Engineer: The target is an AlpA family phage regulatory protein from Aeromonas: MNQKATRSTYIKGAERLHADPHATADVKPSSPAARSYHFLLIREVLALIPVSKTTWYDGIRKGIYPKGYSLGGRSVAWRSCDIEDLMQKLVGGM

The starting binder is an antibody Fv, numbered sequentially along each chain: VH: EVQLVQSGAEVKKPGASVKVSCKASGYTFTDSAIHWVRQAPGQGLEWIGGIYPATDMTFYRRKFQGRVTMTADTSTSTVYMELSSLRSEDTAVYYCARSLRGKGRFDYWGQGTLVTVSS VL: DVQVTQSPSSLSASVGDRVTITCRSSESLEFDPNENMLSWYLHKPGKAPQLLIYEASNRASGVPDRFSGSGSGTDFTLTISSLQPEDFATYYCQQDPRVPFTFGQGTKVEIK

Computed backbone of the complex, before any changes:
């Protein structure tokens, strides 16, 4: 199980230039073509992104915030890489 | 049994860096976040930041941004916190603490590491 | 940032006393109905902090039932119904809906 990136330099989202599309972050287990991430639940997301639940879902519909993924049943989660990209965008634009 | 075991006390001069370790056992290391909380003499508890070991995703309190670095080593189930440009007000006991996924509360704590910064 | 403020800063009490500590938040800590994201900790010098109460009113594993939490929104209370010798410590509230996670300044409970 060698999916753990070292102190990571995560690749920014699609709207930001990526120098090499083949140099994506690793995924667990060893899939070198995909970016490494774990799933964050809504409480974890909203602890990091200080908006209301209503604002969060409205932002997703408007394309401002990243979409969630179904984990089966009614569970929804967000990829940590997408949330990191959003956090970097909010702290300082590029 | 969940345990967090920290490295020993450190004495540092102003301007130096310190790196404190926190070894986790008794649970799946990549299933939770590890946070760092400090207590300066005569003061309350202060949250510094946290890390998700699965991906090294970090988040820091703004006042420490630029001075703190957290890393994790899944092969040894160990988190590290490095604090640079130390000042006398950084003298404190530093704790690592676990939070379960989806929670912001700290259910298990390390024993604490005293860092003393003095000329 | 969400601020939490405890009252009192210290108190003196005897074994067997009922002790009440309050915590006030600058913002509502309600995440969902009846889910108030406030925790209480016990801390003794030279020891790690110990989680007592989470989500305002739930006792953590192994915590005696003399400890109880109540409150919602911005106002919360920790109650120790009959103080024991091992309960002389400093108590902290902590909010957890928002980074940075913040603690109250602490309430020291001392032997009278």
């Amino acid at each position: 199980m060698n999916q753990k990136a070292t102190r990571s330099t995560y690749i920014k989202g699609a709207e930001r230039l990526h120098a090499d599309p083949h140099a994506t972050a690793d995924v667990k287990p060893s899939s070198p073509a995909a970016r490494s991430y774990h799933f964050l639940l809504i409480r974890e997301v909203l602890a990091l992104i200080p908006v209301s639940k209503t604002t969060w879902y409205d932002g997703i519909r408007k394309g401002i915030y990243p979409k969630g993924y179904s984990l089966g049943g009614r569970s929804v989660a967000w990829r940590s890489c997408d949330i990191e990209d959003l956090m970097q965008k909010l702290v300082g634009g590029m | 049994e969940v345990q967090l075991v920290q490295s020993g006390a450190e004495v540092k001069k102003p301007g130096a860096s310190v790196k404190v370790s926190c070894k986790a056992s008794g649970y799946t290391f990549t299933d939770s976040a590890i946070h760092w909380v400090r207590q300066a003499p005569g003061q309350g508890l202060e949250w510094i930041g946290g890390i998700y070991p699965a991906t090294d995703m970090t988040f820091y309190r703004r006042k420490f941004q630029g001075r703190v670095t957290m890393t994790a080593d899944t092969s040894t189930s160990t988190v590290y916190m490095e604090l640079s440009s130390l000042r006398s007000e950084d003298t404190a006991v530093y704790y690592c603490a676990r939070s379960l996924r989806g929670k912001g509360r700290f259910d298990y704590w390390g024993q604490g590491t005293l860092v003393t910064v003095s000329s | 940032d969400v601020q939490v403020t405890q009252s009192p800063s210290s108190l003196s009490a005897s074994v067997g006393d009922r002790v009440t500590i309050t915590c006030r938040s600058s913002e509502s800590l309600e995440f969902d109905p009846n889910e108030n994201m406030l925790s209480w900790y016990l801390h003794k010098p030279g020891k790690a902090p110990q989680l007592l109460i989470y989500e305002a009113s739930n006792r953590a594993s192994g915590v005696p039932d003399r400890f109880s939490g109540s409150g919602s929104g911005t106002d919360f209370t920790l109650t120790i119904s009959s103080l024991q010798p091992e309960d002389f410590a400093t108590y902290y509230c902590q909010q957890d809906p928002r980074v940075p996670f913040t603690f109250g300044q602490g309430t020291k409970v001392e032997i009278k």

Where do they meet?

Analyst: Around the target helix containing Arg43, Glu44 and Ala47. Heavy-chain CDR-H2 covers target His38, Leu40 and Leu48, and CDR-H3 reaches Glu44. Light-chain CDR-L1 meets target Arg43 and Lys53, while CDR-L3 follows the helix into the next loop. All structures and outcomes here are predictions, not measurements.

Engineer: Is heavy-chain P53D/A54G with light-chain R98W a gain in affinity?

Analyst: No, predicted affinity falls sharply, with no reliable pose. The original heavy-chain residues hardly engage the target, whereas light-chain Arg98 hydrogen-bonds to the backbone of target Leu46 and Val51. Losing that arginine is a plausible cause, but it is not isolated.

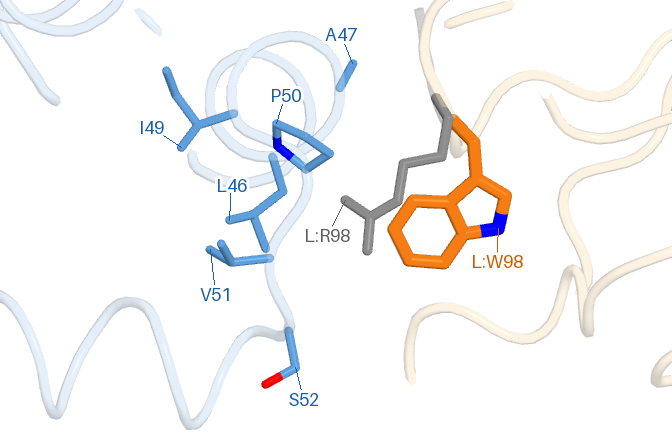
Light-chain R98W overlaid on the earlier pose, with the old side chain gray, the new one orange, and target Leu46, Ala47 and Ile49 to Ser52 blue. Each close-up shows one of several predicted models, with close polar atoms joined by dashes; a bond that most other predictions lack is treated as absent in the text.

Engineer: Does light-chain E35L/R98Y weaken or strengthen the association?

Analyst: It greatly weakens the predicted association, leaving no convincing pose. Light-chain Glu35 only grazes target Arg43. Suspicion again falls on light-chain position 98, since tyrosine cannot match arginine's several hydrogen-bond donors, though either edit could contribute.

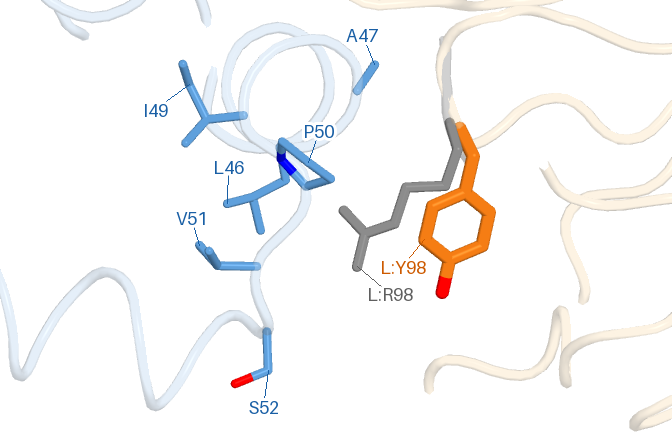
Light-chain R98Y overlaid on the earlier pose, near target Leu46, Pro50 and Val51.

Engineer: What happens to binding with heavy-chain Y52M?

Analyst: It is predicted to drop steeply. This CDR-H2 tyrosine rests against target His38, Leu40 and Glu44 and hydrogen-bonds to Glu44. Methionine has neither ring nor hydroxyl, which may be why no dependable pose remains.

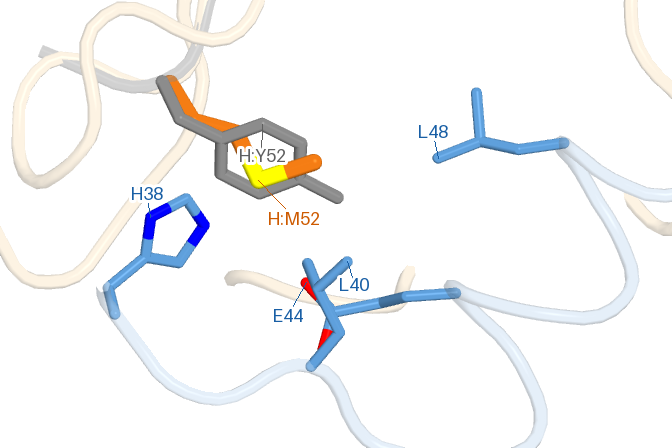
Heavy-chain Y52M overlaid on the earlier pose, near target His38, Leu40 and Glu44.

Engineer: Does light-chain P97L raise affinity?

Analyst: Yes, predicted affinity improves, and this becomes the working design. Either residue at this CDR-L3 position only brushes target Leu46 and Ala47, so the effect seems indirect. The pose shifts: heavy-chain Met57 reaches target Ile83 and light-chain Val99 reaches target Leu48, while heavy-chain Gly102 and light-chain Arg98 lose hydrogen bonds.

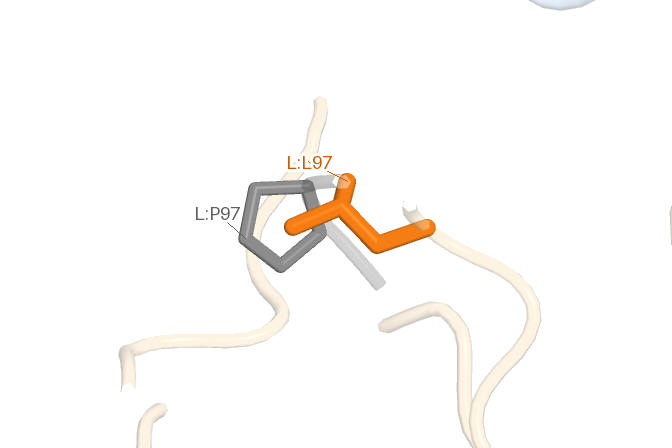
Light-chain P97L, with no target residue near enough to show.

Engineer: Does heavy-chain D56S weaken or strengthen the association?

Analyst: Neither, in the prediction, so it is not kept. Neither residue holds a contact with the target from this CDR-H2 position, although neighboring heavy-chain Thr55 loses touch with target Ser36.

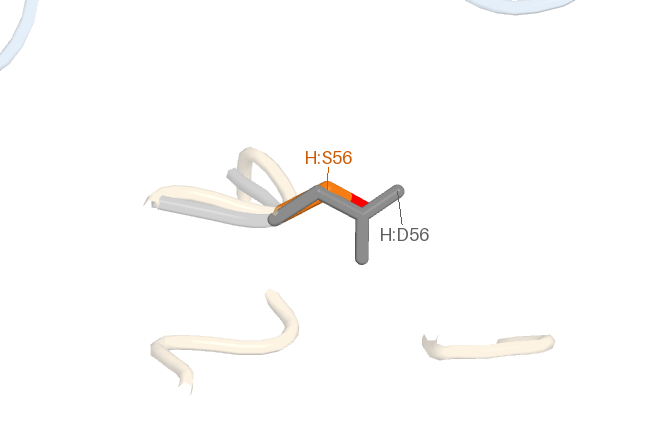
Heavy-chain D56S, with no target residue near enough to show.

Engineer: How does binding respond to heavy-chain A54R/M57Y with light-chain V99W?

Analyst: Predicted binding falls heavily, with no clear pose. Heavy-chain Ala54 sits against target Tyr10, heavy-chain Met57 against a patch including target Leu40 and Ile83, and light-chain Val99 against target Leu48. All three replacements are bulkier, so crowding is plausible.

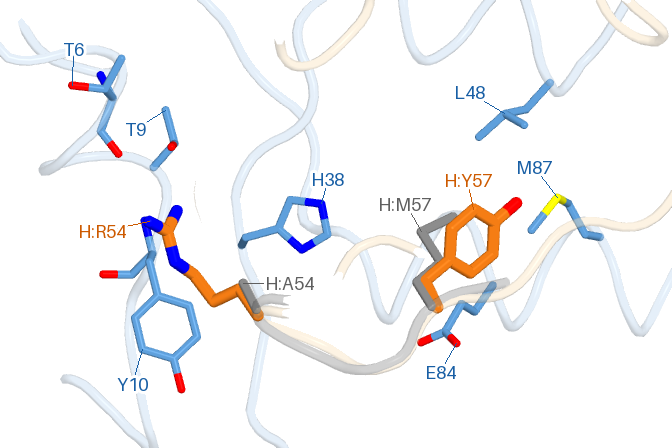
Heavy-chain A54R/M57Y overlaid on the earlier pose, near target Tyr10, His38 and Glu84.

Engineer: Is heavy-chain T55W a gain-of-affinity edit?

Analyst: No, computed affinity is much lower. Threonine hydrogen-bonds to target His38; tryptophan bonds to target Ser80 instead. The pose shifts, and heavy-chain Tyr52 loses its packing against target His38 and Leu40 and its bond to Glu44. The large ring appears to displace a valuable neighbor.

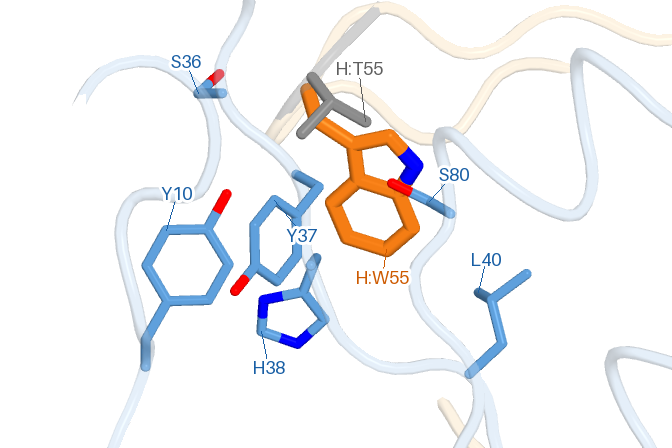
Heavy-chain T55W beside target His38, Leu40 and Ser80.

Engineer: Does light-chain L97W tighten or loosen the association?

Analyst: Neither, as modelled, so leucine stays. Tryptophan also just skims target Leu46 and Ala47. A shifted pose restores the hydrogen bonds of light-chain Arg98 but loses packing against target Ile83 and Leu46, perhaps an even trade.

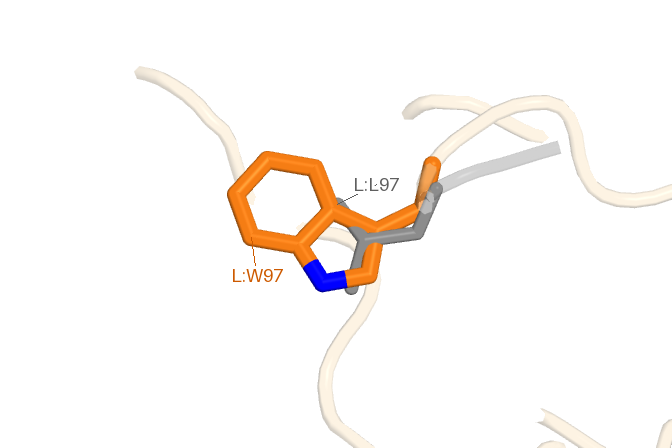
Light-chain L97W, with no target residue near enough to show.

Engineer: What happens with heavy-chain D56S plus light-chain M37L/L97F?

Analyst: Predicted binding goes up, and all three edits enter the working design. Light-chain Leu37 lies against target Arg43 as methionine did, and the other two positions make little or no contact. Heavy-chain Gly102 regains its backbone bond to target Glu44, and light-chain Arg98 its bonds to target Leu46 and Val51. The loops may sit better, but no single edit can be credited.

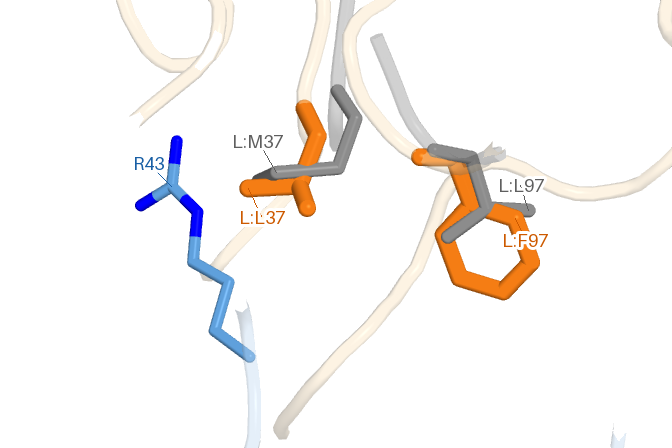
Light-chain M37L/L97F with target Arg43.

Engineer: Does heavy-chain T55A improve affinity?

Analyst: No, predicted affinity is about unchanged, and threonine stays. Alanine gives up the hydrogen bond to target His38 but touches Ser36 and Tyr37, and some packing is gained elsewhere. That bond seems dispensable when the side chain stays small.

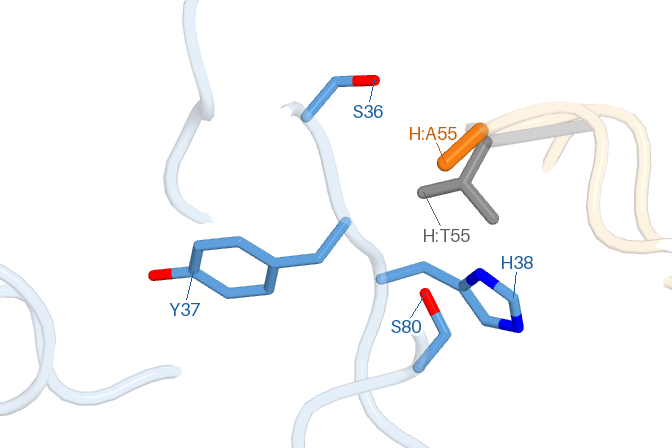
Heavy-chain T55A beside target Ser36, Tyr37 and His38.

Engineer: Does light-chain V99T/F101M weaken or strengthen the association?

Analyst: It weakens the modelled association. Both original residues press against target Ala47, and the valine also against Leu48. Threonine keeps the backbone bond to target Ala47 and adds another hydrogen bond, while methionine makes no lasting contact. The extra bond apparently cannot replace nonpolar packing.

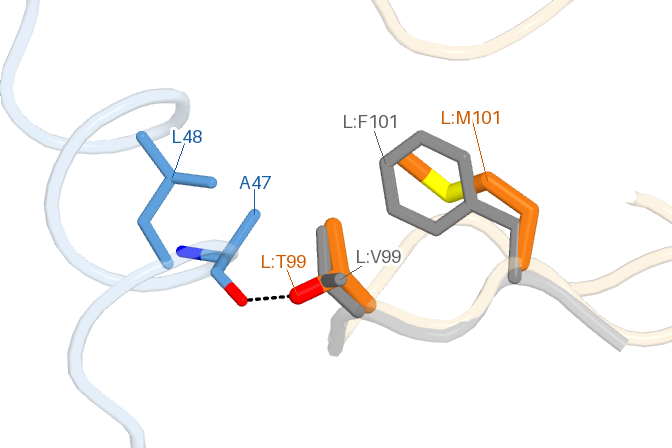
Light-chain V99T/F101M beside target Ala47 and Leu48.

Engineer: What does light-chain F31E/D32Y/L37Q do to binding?

Analyst: It is expected to fall sharply, and no trustworthy pose emerges. In CDR-L1, Phe31 covers target Ile42, Arg43, Leu46 and Lys53; light-chain Asp32 forms a salt bridge with target Lys53, and light-chain Leu37 touches target Arg43. Making both nonpolar residues polar while removing the bridging aspartate probably spoils that match.

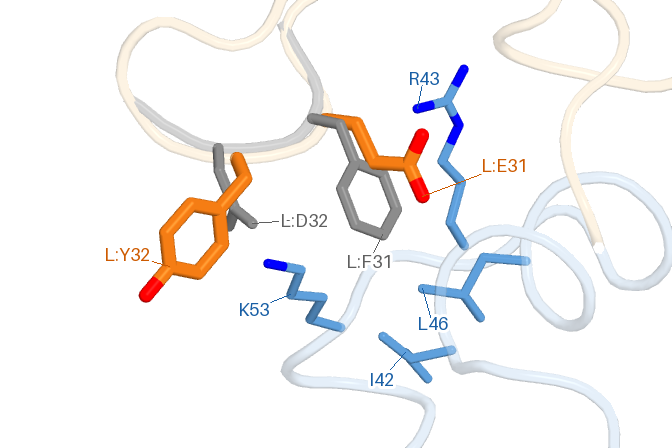
Light-chain F31E/D32Y overlaid on the earlier pose, near target Ile42, Arg43, Leu46 and Lys53.

Engineer: Is heavy-chain Y52S/T55L with light-chain L37Q a gain in affinity?

Analyst: No, a large loss is predicted, with no settled pose. The edits replace residues contacting target His38, Leu40, Arg43 and Glu44. Removing heavy-chain Tyr52 could suffice, judging from Y52M, but the others may contribute.

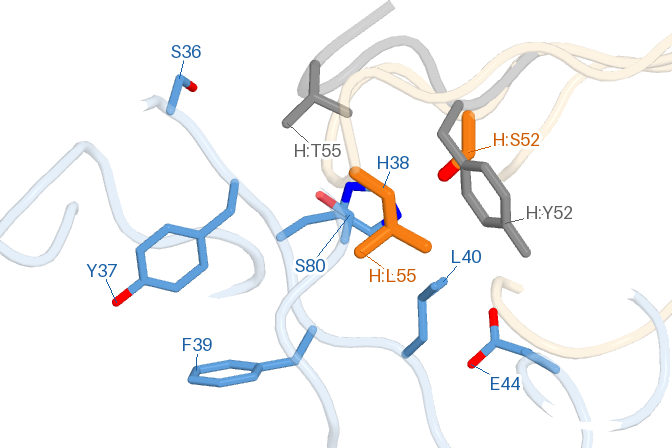
Heavy-chain Y52S/T55L overlaid on the earlier pose, near target His38, Leu40 and Glu44.

Engineer: Is the association weaker or stronger with heavy-chain F59R/R105N and light-chain F97V?

Analyst: Far weaker, by prediction. Heavy-chain Arg59 keeps phenylalanine's contact with target Leu48 and adds bonds to the target backbone, while the other new residues make no stable contact. But the pose moves, and heavy-chain Tyr52 loses its bond to target Glu44 and its contact with His38, which may outweigh the gains.

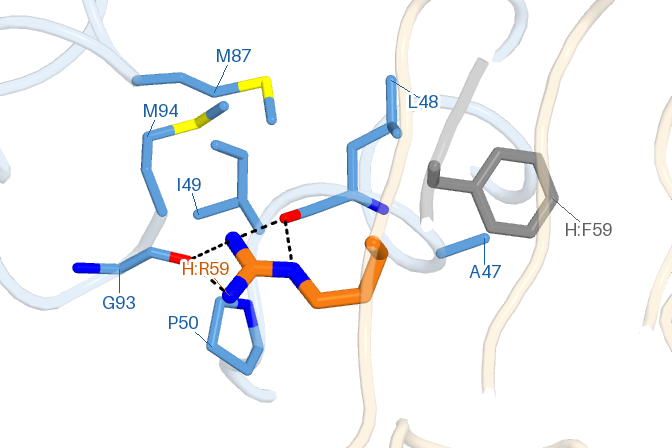
Heavy-chain F59R beside target Leu48, Pro50 and Gly93.

Engineer: What happens with light-chain F97V alone?

Analyst: Predicted binding goes down. Both residues scarcely reach target Leu46 and Ala47, but with valine the pose shifts and light-chain Arg98 loses both bonds to the target backbone. P97L loses them too and still improves, so these bonds do not fully explain this position.

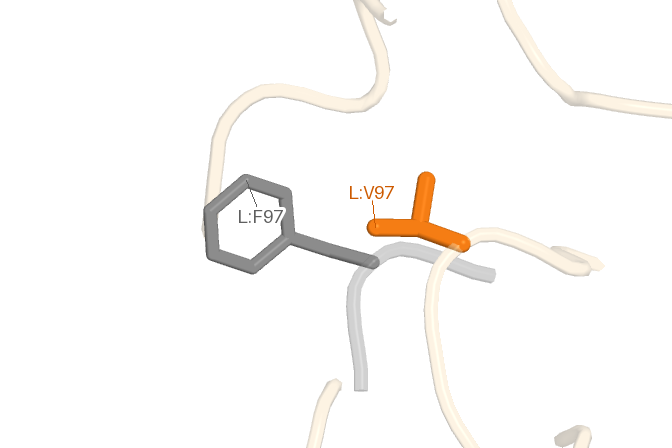
Light-chain F97V, with no target residue near enough to show.

Engineer: Is heavy-chain R101L a gain-of-affinity edit?

Analyst: No, computed affinity holds about level, and arginine stays. In the working design this CDR-H3 residue only grazes target Phe39, Leu41 and Glu44, so there is probably little to lose. Leucine touches target Ser8 instead.

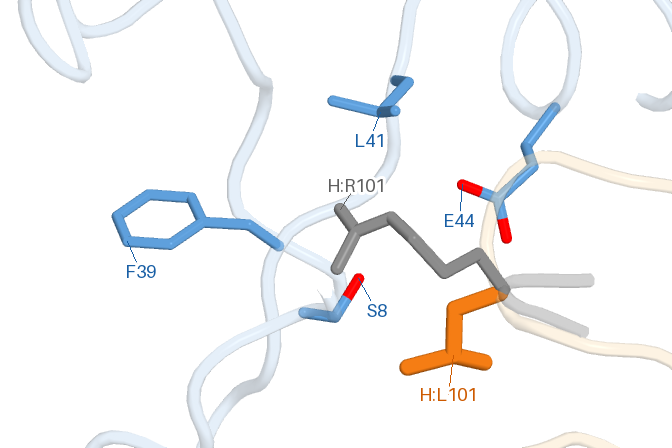
Heavy-chain R101L with target Ser8, Phe39, Leu41 and Glu44.

Engineer: Does light-chain F31I/R98W/V99W weaken or strengthen the association?

Analyst: It severely weakens the predicted association, and the pose becomes uncertain. The variant removes the ring covering target Ile42 and Leu46, the arginine bonded to the target backbone, and the small valine against target Ala47 and Leu48. Two adjacent tryptophans may crowd the end of the helix, but the edits' effects cannot be separated.

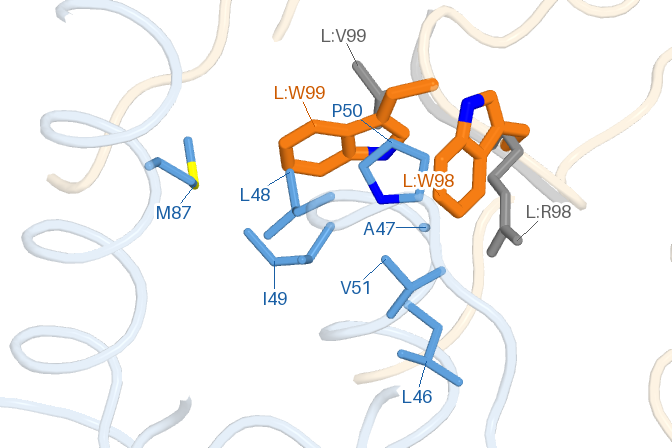
Light-chain R98W/V99W overlaid on the earlier pose, near target Leu46, Ala47, Leu48 and Pro50.

Engineer: What happens to binding with heavy-chain G104L/R105Y?

Analyst: It is predicted to go up, and both CDR-H3 edits are kept. Leucine packs against target Glu44, where glycine had no lasting contact. Tyrosine holds no contact itself but removes a positive charge near target Arg43. Added packing, reduced repulsion or both may help, although light-chain Asp96 loses a salt bridge to target Arg43 and light-chain Val99 loses contact with target Leu48.

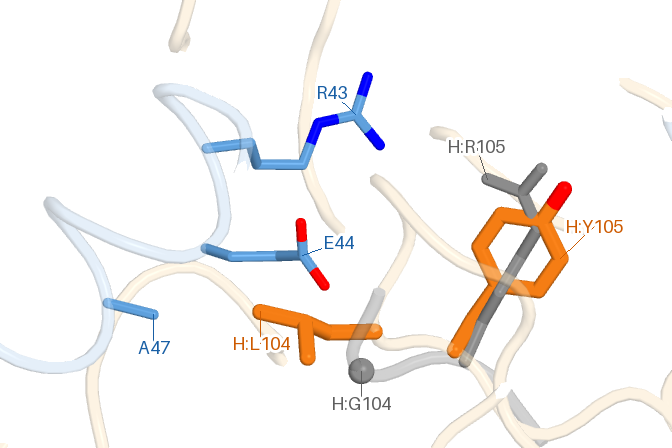
Heavy-chain G104L/R105Y, with the old binder overlaid on the new pose, near target Arg43, Glu44 and Ala47.

Engineer: Which design ranks highest overall?

Analyst: The one carrying heavy-chain D56S/G104L/R105Y and light-chain M37L/P97F. It ranks far above the start, and its interface is predicted with confidence: VH: EVQLVQSGAEVKKPGASVKVSCKASGYTFTDSAIHWVRQAPGQGLEWIGGIYPATSMTFYRRKFQGRVTMTADTSTSTVYMELSSLRSEDTAVYYCARSLRGKLYFDYWGQGTLVTVSS VL: DVQVTQSPSSLSASVGDRVTITCRSSESLEFDPNENLLSWYLHKPGKAPQLLIYEASNRASGVPDRFSGSGSGTDFTLTISSLQPEDFATYYCQQDFRVPFTFGQGTKVEIK

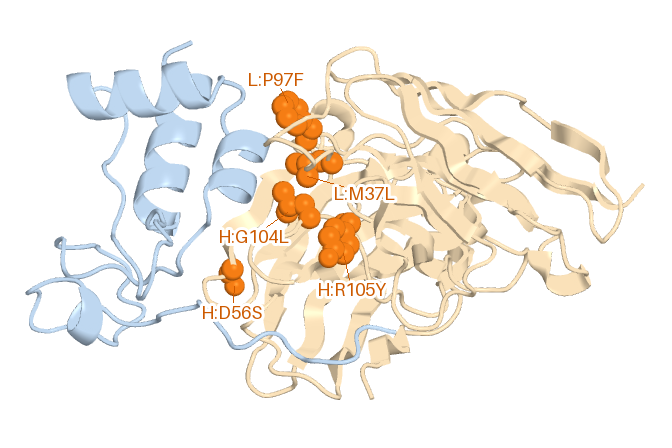
The whole final complex, with the target pale blue, the binder pale orange, and side chains that differ from the start as orange spheres.

Engineer: What does this target want from a binder?

Analyst: In the heavy chain, the predictions favor Tyr52, with its ring against target His38 and Leu40 and its hydroxyl bonded to Glu44. They favor a small residue at 55, and the best design retains nonpolar Met57 and Phe59 nearby. In CDR-H3, they prefer Leu104 paired with uncharged Tyr105.

In the light chain, they favor nonpolar Phe31 and Leu37 against target Arg43, with acidic partners for the target's positive charges: light-chain Asp32 for target Lys53, and light-chain Glu35 and Glu55 for target Arg43. CDR-L3 fares best with Arg98 bonding to the target backbone and with Val99 and Phe101 against target Ala47. Light-chain position 97 seems to need a sizable hydrophobic residue despite making little contact.

The predictions argue against replacing heavy-chain Tyr52 or adding bulk at heavy-chain 55. Aromatic residues at light-chain 98 or 99 and polar ones at light-chain 31 or 37 also look unfavorable, though that evidence comes only from combined edits.